Target: NIPSNAP family containing protein

Target sequence: MKTIQLRTYTIVDGEFDAFLEWWKEWMPRVRAAAGFGIEFAYAVRESNQFVWAVSIEGDEAAFLELESTYMASEGRAEAFAGVPQRVAVSKVGFVEALA

Starting nanobody (both chains numbered sequentially): QVQLVQSGGGLVQAGGSLRLSCAASVRIDDDFLIGWYRQAPGKQRELVADILGSSHTKYADSGKGRFTISRDNAKNTVYLQMNRLKPEDTAVYYCHAESDISIPGDAWGQGTQVTVSS

Here is the predicted structure of the unmutated complex.
Amino acid sequence: MKTIQLRTYTIVDGEFDAFLEWWKEWMPRVRAAAGFGIEFAYAVRESNQFVWAVSIEGDEAAFLELESTYMASEGRAEAFAGVPQRVAVSKVGFVEALA
Amino acid sequence: QVQLVQSGGGLVQAGGSLRLSCAASVRIDDDFLIGWYRQAPGKQRELVADILGSSHTKYADSGKGRFTISRDNAKNTVYLQMNRLKPEDTAVYYCHAESDISIPGDAWGQGTQVTVSS
Repeated sequence: MKTIQLRTYTIVDGEFDAFLEWWKEWMPRVRAAAGFGIEFAYAVRESNQFVWAVSIEGDEAAFLELESTYMASEGRAEAFAGVPQRVAVSKVGFVEALA
Repeated sequence: QVQLVQSGGGLVQAGGSLRLSCAASVRIDDDFLIGWYRQAPGKQRELVADILGSSHTKYADSGKGRFTISRDNAKNTVYLQMNRLKPEDTAVYYCHAESDISIPGDAWGQGTQVTVSS
């Protein structure tokens, strides 16, 4: 069973390229080290949005347990060290894959 | 910046119940870790309970089996139901919210006094 969490961010004006550079440098490695997969990641430049999804093999309870561990991890702390707030608005939720 | 507004504290007799509320100024999504901490005089602030997403809960031993954390996403509000209260539960209770996507991502409520009389 795979659990998928969709993340839709609107990025602070003027911070889009810096956000993408930071995300590419850190998030694939840190998420993978924590046990997550990344289903996709898309930059939507016309609307200053970044849309991506993380997943695990397991149910929603297992996902949230792993997310709790990730939030406390040294990897996450290192990735965000010295990083300014670049996400202005976010929407995060679990989704069902149809294709 | 997330702002948290607390309500529901007060004076209660031992064995009684209280429900604390913590209303957030922004939408609380599944990426928010929201919790309750307490601080008694002369002690450090300690975790009481937290919730990640809709259902991932953790409880400190001191309140396990007596306290229940829950959230109402429609109201952007997290609750701590405290049953069978003891004088040892007397403290200032604070709610705290943290998001995995922002720095600084955390916010603290203003605190509410809970006093349990014997």

The structures and binding effects described here, however plausible, were computed rather than measured.

## Candidate 1

For predicted binding, Asp29Arg/Asp31Gly was impaired relative to the starting design, which remained the parent. In CDR1, Asp29 had hydrogen-bonded to the backbone of target Val92, and Asp31 had rested against the same strand residue. The variant could not be placed reliably, so its contacts offered no explanation.

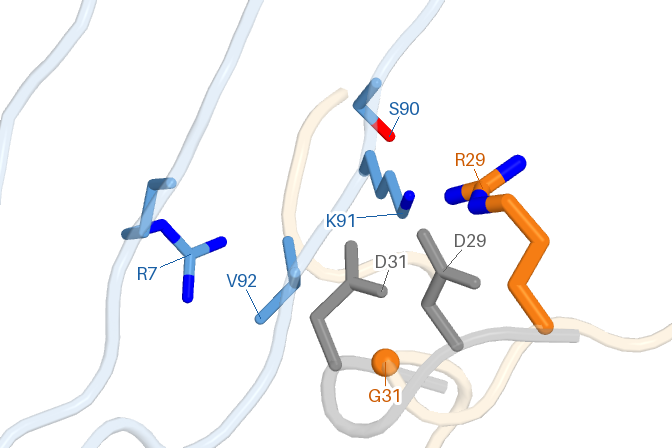
Asp29Arg/Asp31Gly near target Arg7, Ser90, Lys91 and Val92, with old side chains in gray, new ones in orange and target residues in blue. The close-ups each come from a single predicted structure, whose polar contacts are dashed; the description keeps to bonds found in a majority of the models.

## Candidate 2

With Gly53Trp/Ile103Thr in place, the target was predicted to be engaged less well than by the parent. Gly53 in CDR2 had made no stable contact, while Ile103 in CDR3 had grazed target Phe80, Val83, Pro84 and Gln85. Added bulk at 53 or reduced hydrophobicity at 103 might have mattered, but the binding geometry was too uncertain to tell.

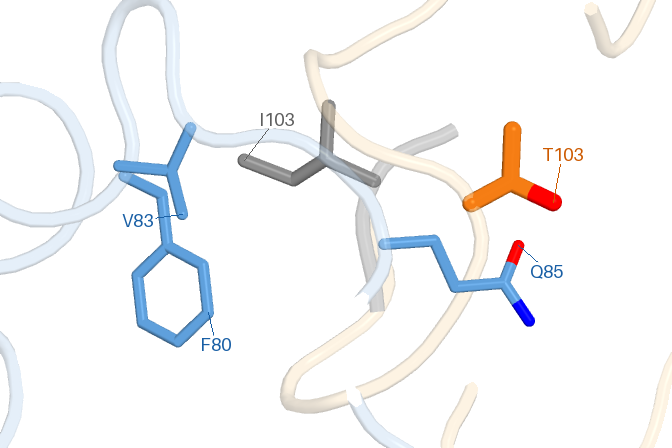
Ile103Thr near target Phe80, Val83 and Gln85.

## Candidate 3

Benchmarked against the parent, Asp30Gly/Leu33Tyr ranked lower for predicted binding. In CDR1, Asp30 had lightly touched target Gln5 and the stretch from Val92 to Phe94, and Leu33 had lain against helical Met71, a natural hydrophobic partner. No dependable complex emerged, leaving the cause unresolved.

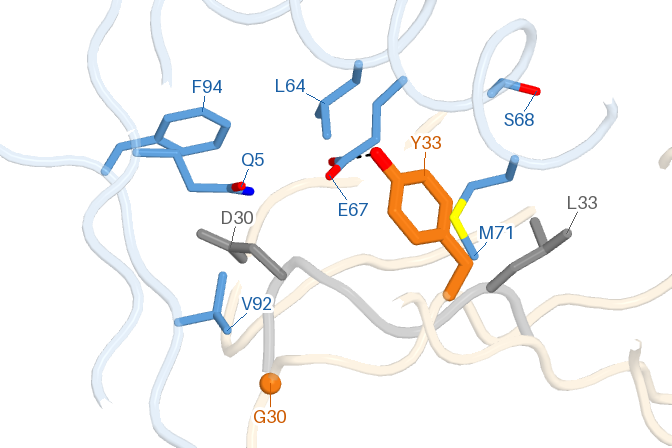
Asp30Gly/Leu33Tyr near target Gln5, Ser68, Met71, Val92 and Phe94.

## Candidate 4

The verdict on Asp30Asn/Ile103Leu was that it should bind about as well as the parent, which was kept. Neutral Asn30 turned a glancing contact into packing against target Val92 and a hydrogen bond to its backbone. Leu103 only brushed target Phe80 and Val83. Binder Glu98 gained a salt bridge to target Arg76, and binder Asp100 settled against target Glu67, yet these additions brought no net benefit.

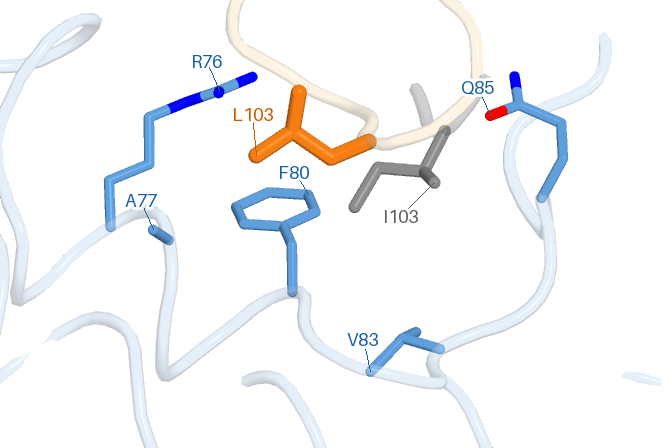
Ile103Leu near target Arg76, Phe80, Val83 and Gln85.

## Candidate 5

In modelled binding, Asp30Asn/Asp100Ser was improved, and it became the parent. Asn30 again engaged target Val92, and the bridge from binder Glu98 to target Arg76 reappeared. In CDR3, Asp100 had formed salt bridges with target Arg7 and Arg31 but sat close to the like charge of Glu67. Ser100 hydrogen-bonded to Arg7 and preserved both the packing against target Met71 and the backbone bond to Arg76.

Since Asn30 had brought no gain alongside Leu103, serine was the likelier contributor. Escaping repulsion from Glu67 may have been worth more than the salt bridges.

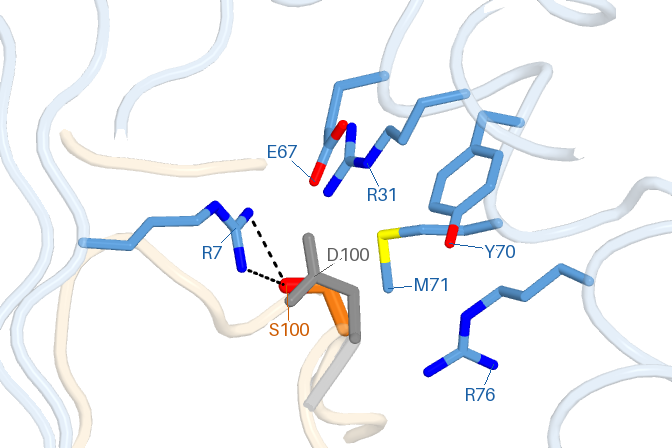
Asp100Ser near target Arg7, Arg31, Glu67, Met71 and Arg76.

## Candidate 6

With Pro104Ala/Gly105Leu in place, the target was predicted to be engaged far better than by the parent, and both substitutions were carried forward. Neither original CDR3 residue had held a steady contact, whereas Ala104 and Leu105 both lay against Gln85 in a target loop. Replacing rigid proline and flexible glycine may have reshaped CDR3 while adding contact surface. The gain came despite losing the bridge from binder Glu98 to target Arg76.

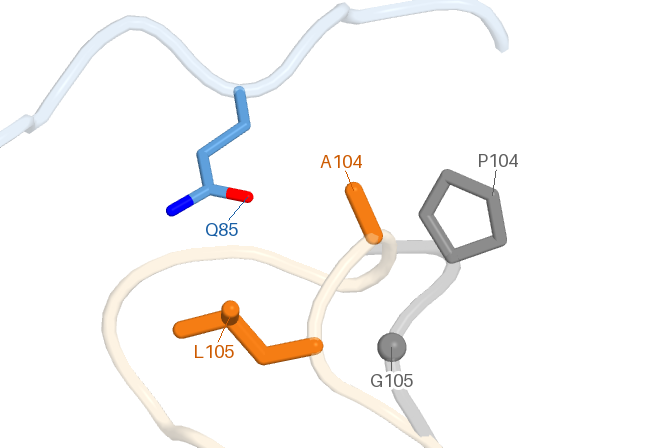
Pro104Ala/Gly105Leu beside target Gln85.

## Candidate 7

Against the new parent, Leu33Glu/Ile103Met ranked about equally for computed binding and was not adopted. Glu33 retained leucine's contact with target Met71 and added packing and a hydrogen bond at Ser68. Met103 leaned on target Phe80, as isoleucine did in the parent. Binder Ser100 lost the hydrogen bond it had been making to target Glu67, perhaps offsetting the new bond.

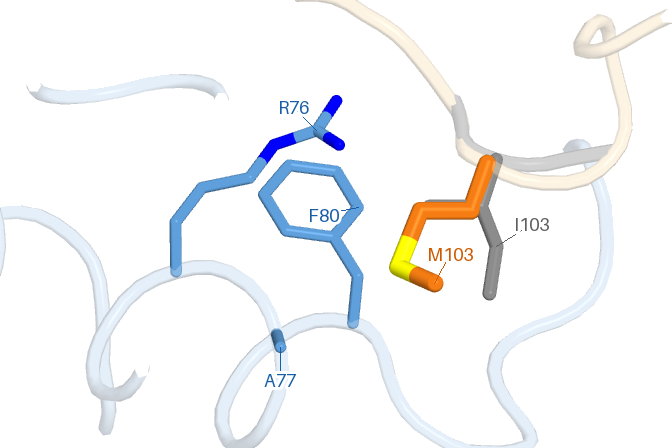
Ile103Met near target Arg76, Ala77 and Phe80.

## Candidate 8

For Arg27Gly/Ser99Arg, the prediction was much weaker binding than the parent's. Gly27 removed a CDR1 positive charge near target Lys91. Arg99 in CDR3 kept serine's backbone bond to target Arg76 and reached Ser90, while binder Asp31 and Glu98 gained salt bridges to target Arg7 and Arg76, respectively.

However, binder Asn30 lost its bond to target Val92, binder Lys58 its bridge to Glu65, and binder Ala104 its contact with Gln85. Such scattered losses suggested that the nanobody had shifted, possibly to accommodate the long arginine.

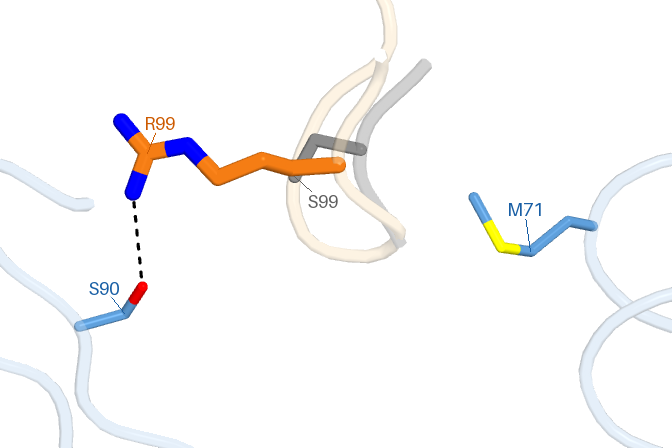
Ser99Arg near target Met71 and Ser90.

## Candidate 9

Predicted binding was essentially unchanged by Asp29Asn/Asp31Gly, and the parent stayed. Asn29 exchanged the bond to the target Val92 backbone for bonds to the side chain and backbone of Ser90, while resting against Val92. Position 31 touched the target only lightly before and after. Binder Ser100 lost its backbone bond to target Arg76. The tie suggested that neither aspartate was essential in this parent.

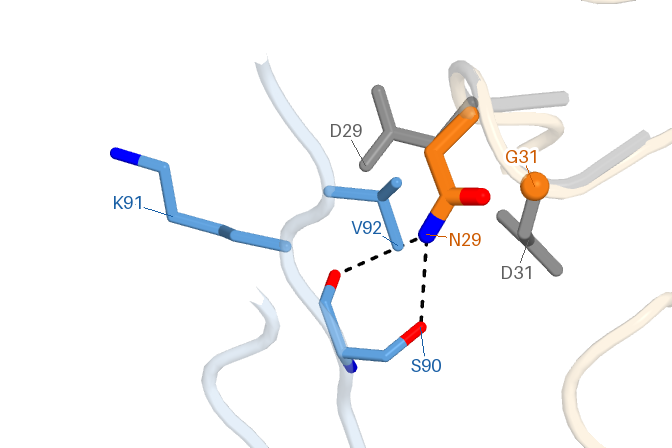
Asp29Asn/Asp31Gly near target Ser90, Lys91 and Val92.

## Candidate 10

With His56Lys/Ala104Ser in place, modelled engagement of the target was worse than the parent's. In CDR2, Lys56 kept histidine's packing against helical target residues Leu64 and Glu65 and replaced its hydrogen bond to Glu65 with a salt bridge. Binder Lys58 lost its own bridge to Glu65 and its bond to target Ser68, so the lysines may have competed for one partner. The more polar Ser104 merely skimmed target Pro84 and Gln85, losing alanine's closer contact.

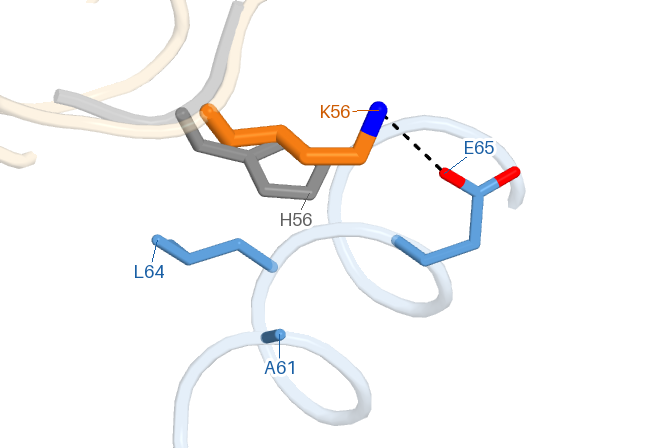
His56Lys near target Ala61, Leu64 and Glu65.

## Candidate 11

Compared with the parent, Ser100His/Ile103Phe ranked far lower for predicted binding. Ser100 had bonded to target Arg7, Glu67 and Arg76 while nestling against Met71, and Ile103 had met target Phe80. Rings at these positions may have crowded the interface, although no trustworthy placement was obtained to show this.

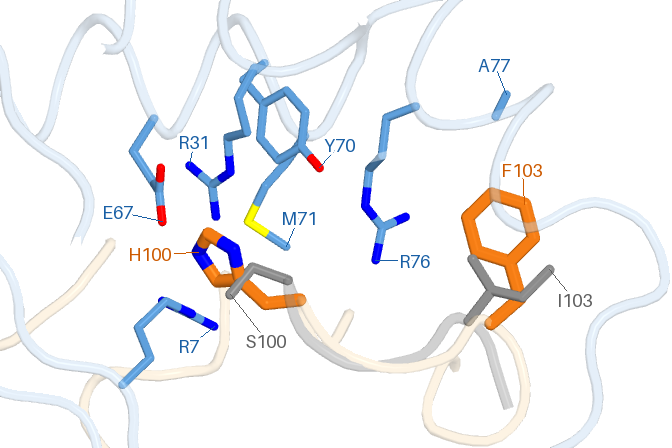
Ser100His/Ile103Phe near target Arg7, Glu67, Met71 and Arg76.

## Candidate 12

The outlook for Leu33Ser/Ile101Tyr was far poorer binding than the parent's. Ser33 still contacted target Met71, though with less hydrophobic surface to offer. Ile101 in CDR3 had sat against target Tyr9 and Val87; Tyr101 kept Val87 but traded Tyr9 for Ser90. Binder Asp31 gained a bond to Ser90, while the bonds from binder Asp29 to target Val92 and binder Ser100 to target Glu67 disappeared. The larger ring may have displaced its neighbors.

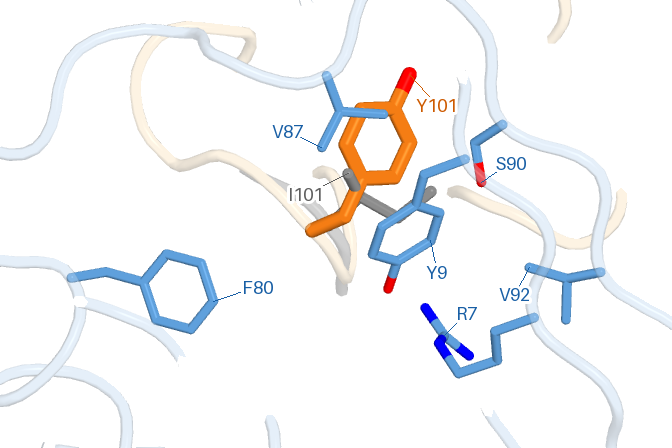
Ile101Tyr near target Tyr9, Val87 and Ser90.

## Candidate 13

In terms of computed binding, Leu33Trp/Ser100Tyr was severely impaired. Both original residues had rested against target Met71, with Ser100 also bonding to Arg7, Glu67 and Arg76. The variant's position on the target was uncertain. Crowding by large aromatics around the same methionine was a reasonable guess, consistent with the poor showing of the His100 pair.

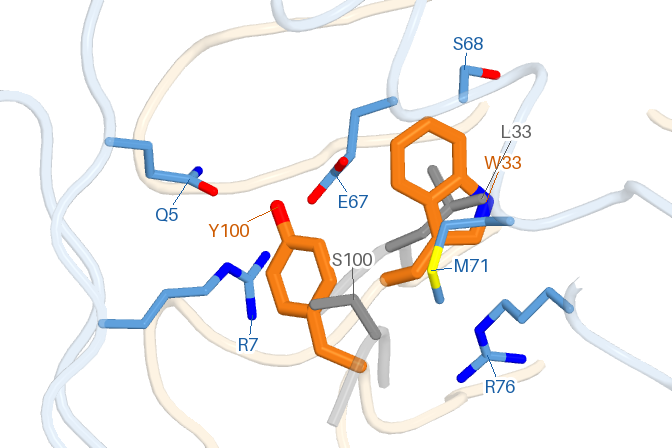
Leu33Trp/Ser100Tyr near target Arg7, Glu67, Ser68, Met71 and Arg76.

## Candidate 14

With Asp29Phe/Leu105Gly in place, the target was expected to be engaged far less well than by the parent. Phe29 gave up the bond to the target Val92 backbone and found no lasting partner, and Gly105 gave up the contact with target Gln85. Binder Glu98 regained its bridge to target Arg76, while binder Ser100 lost its bond to Glu67. The drop fitted a useful role for Leu105, though Phe29 could have shared responsibility.

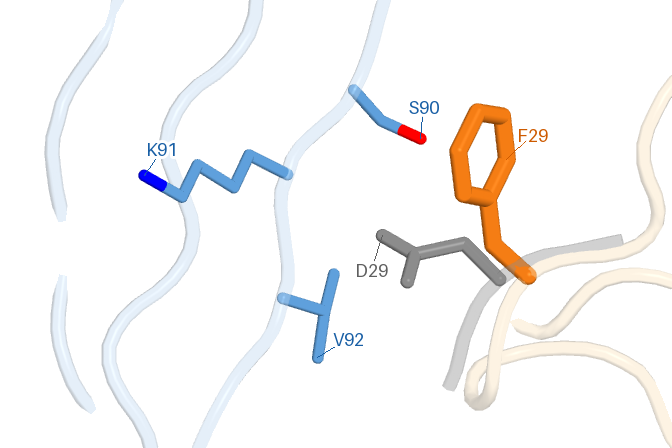
Asp29Phe near target Ser90, Lys91 and Val92.

## Candidate 15

Set beside the parent, Leu33Tyr/Ile101Tyr ranked much lower for modelled binding. Tyr33 extended from target Met71 to Ser68, and Tyr101 added Ser90 to isoleucine's partners, Tyr9 and Val87. Binder Asp31 also gained a bridge to target Arg7. However, binder Asp29 and Asn30 lost their bonds to the target Val92 backbone, and Asn30 its packing there. As with the earlier Tyr101 pair, added bulk appeared to loosen CDR1 from that strand residue.

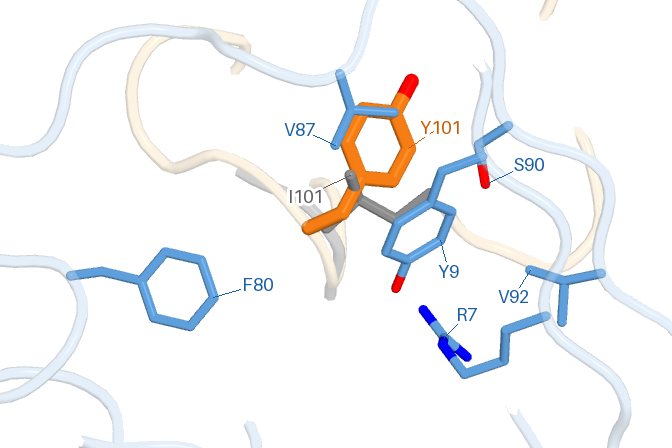
Ile101Tyr near target Tyr9, Val87, Ser90 and Val92.

## Candidate 16

The forecast for Asp31Glu/Ser100Asp was much weaker binding than the parent's. The longer Glu31 turned a light touch into a hydrogen bond with target Ser90, and binder Ser102 came to rest against target Gln85. Asp100 stayed on target Met71 and restored the Arg7 salt bridge, but lost the backbone bond to Arg76 and faced Glu67 with a like charge instead of a hydrogen bond. This supported the earlier inference that a neutral residue suited the site.

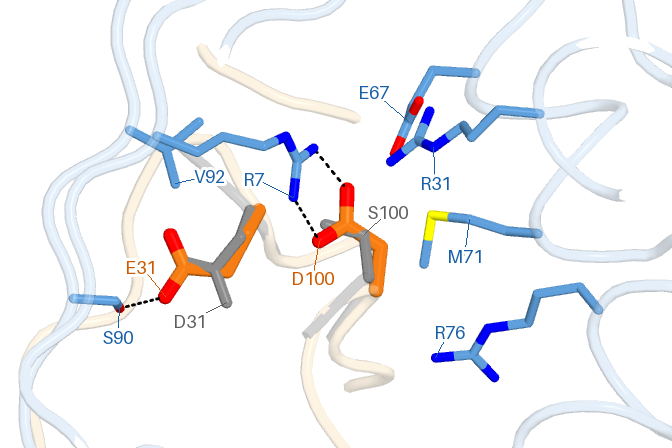
Asp31Glu/Ser100Asp near target Arg7, Glu67, Met71, Arg76 and Ser90.

## Candidate 17

Predicted binding was impaired by Arg27Asp/Ala104Asn. Asp27 removed the like charge near target Lys91 but formed no stable contact of its own. Asn104 kept alanine's contact with target Gln85 and added a bond to the Val83 backbone. These changes looked favorable locally, so the cost may have lain in the bonds lost from binder Asp29 to target Val92 and from binder Ser100 to target Glu67.

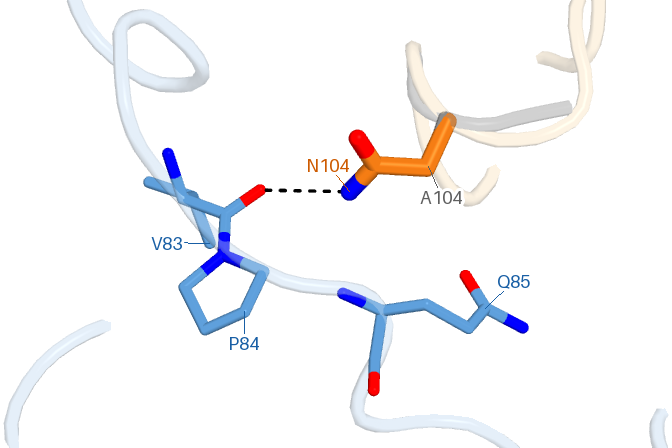
Ala104Asn near target Val83, Pro84 and Gln85.

## Candidate 18

With Ser100Glu/Ile101Val in place, computed engagement of the target was worse than the parent's. Glu100 bridged to target Arg7 and kept the Met71 and Arg76 contacts, but pressed its negative charge against Glu67, a probable penalty shared with aspartate. The smaller Val101 still met target Tyr9 and Val87. Binder Asp31 gained a bond to target Ser90 and binder Ser102 packed against Gln85, while binder Asp29 and Asn30 lost their hold on Val92.

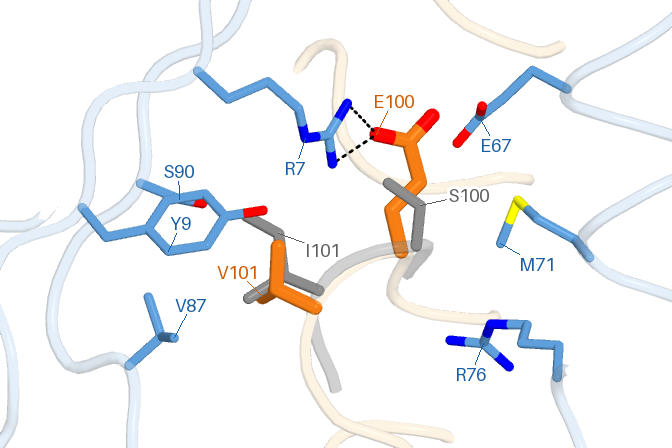
Ser100Glu/Ile101Val near target Arg7, Tyr9, Glu67, Met71 and Val87.

## Candidate 19

Benchmarked against the parent, Arg27Lys/Asp29Gly ranked higher for predicted binding and replaced it. Lys27 no longer showed arginine's close approach to the like charge of target Lys91, and Gly29 gave up the bond to the target Val92 backbone. Neither new residue made a steady contact, so the contacts did not readily explain the gain. Reduced repulsion or a more flexible CDR1 was possible, although the Gly27 and Asp27 pairs had also removed that repulsion and fared worse.

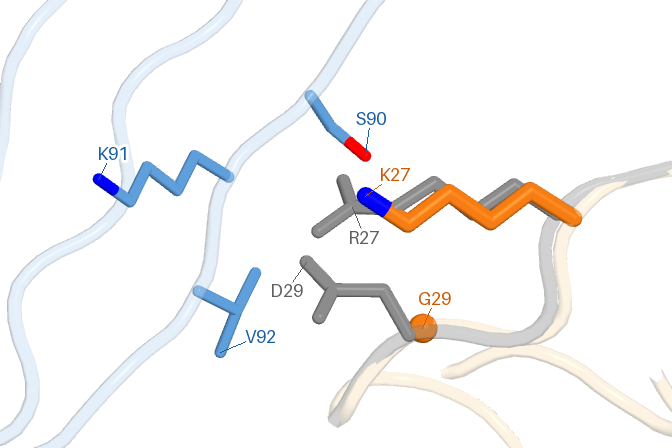
Arg27Lys/Asp29Gly near target Ser90, Lys91 and Val92.

## What the predictions favored

Candidate 19 was the best design overall, carrying Arg27Lys/Asp29Gly/Asp30Asn/Asp100Ser/Pro104Ala/Gly105Leu. It was predicted to bind far better than the starting nanobody, with a confidently modelled interface.

Final sequence: QVQLVQSGGGLVQAGGSLRLSCAASVKIGNDFLIGWYRQAPGKQRELVADILGSSHTKYADSGKGRFTISRDNAKNTVYLQMNRLKPEDTAVYYCHAESSISIALDAWGQGTQVTVSS

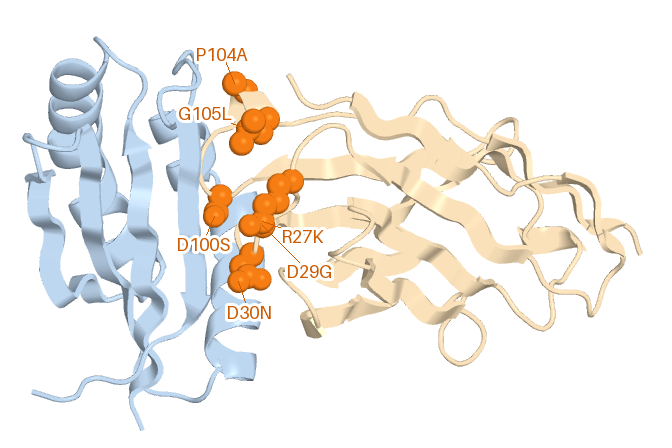
The final complex, with the target in pale blue, the binder in pale orange and side chains that differ from the start as orange spheres.

Because substitutions came in pairs, individual preferences remained inferences. In CDR3, the predictions favored small, neutral Ser100, which could hydrogen-bond to both target Arg7 and Glu67 while resting against Met71. Beside it, Ser99 bonded through its backbone to target Arg76, and Glu98 also met Met71. Aliphatic Ile101 suited target Tyr9 and Val87, and Ile103 suited Phe80, with methionine apparently tolerated. Ala104 and Leu105, which together brought a large gain, lay against target Gln85, to which binder Ser102 hydrogen-bonded.

In CDR2, the favored arrangement had Leu52 against target Leu64, Glu67 and Ser68, His56 bonded to Glu65, and positively charged Lys58 engaging Glu65 and Ser68. In CDR1, it paired Leu33 with target Met71 and the amide of Asn30 with the Val92 backbone, while positions 27 and 29 needed no steady contact.

The predictions argued against acidic or ring-bearing residues at binder position 100, aromatics at 33 and 101, and probably arginine at 99 or a return to glycine at 105. Extra salt bridges were no reliable guide: the favored designs used modest side chains that let the contacts at target Val92, Glu65, Met71 and Gln85 coexist.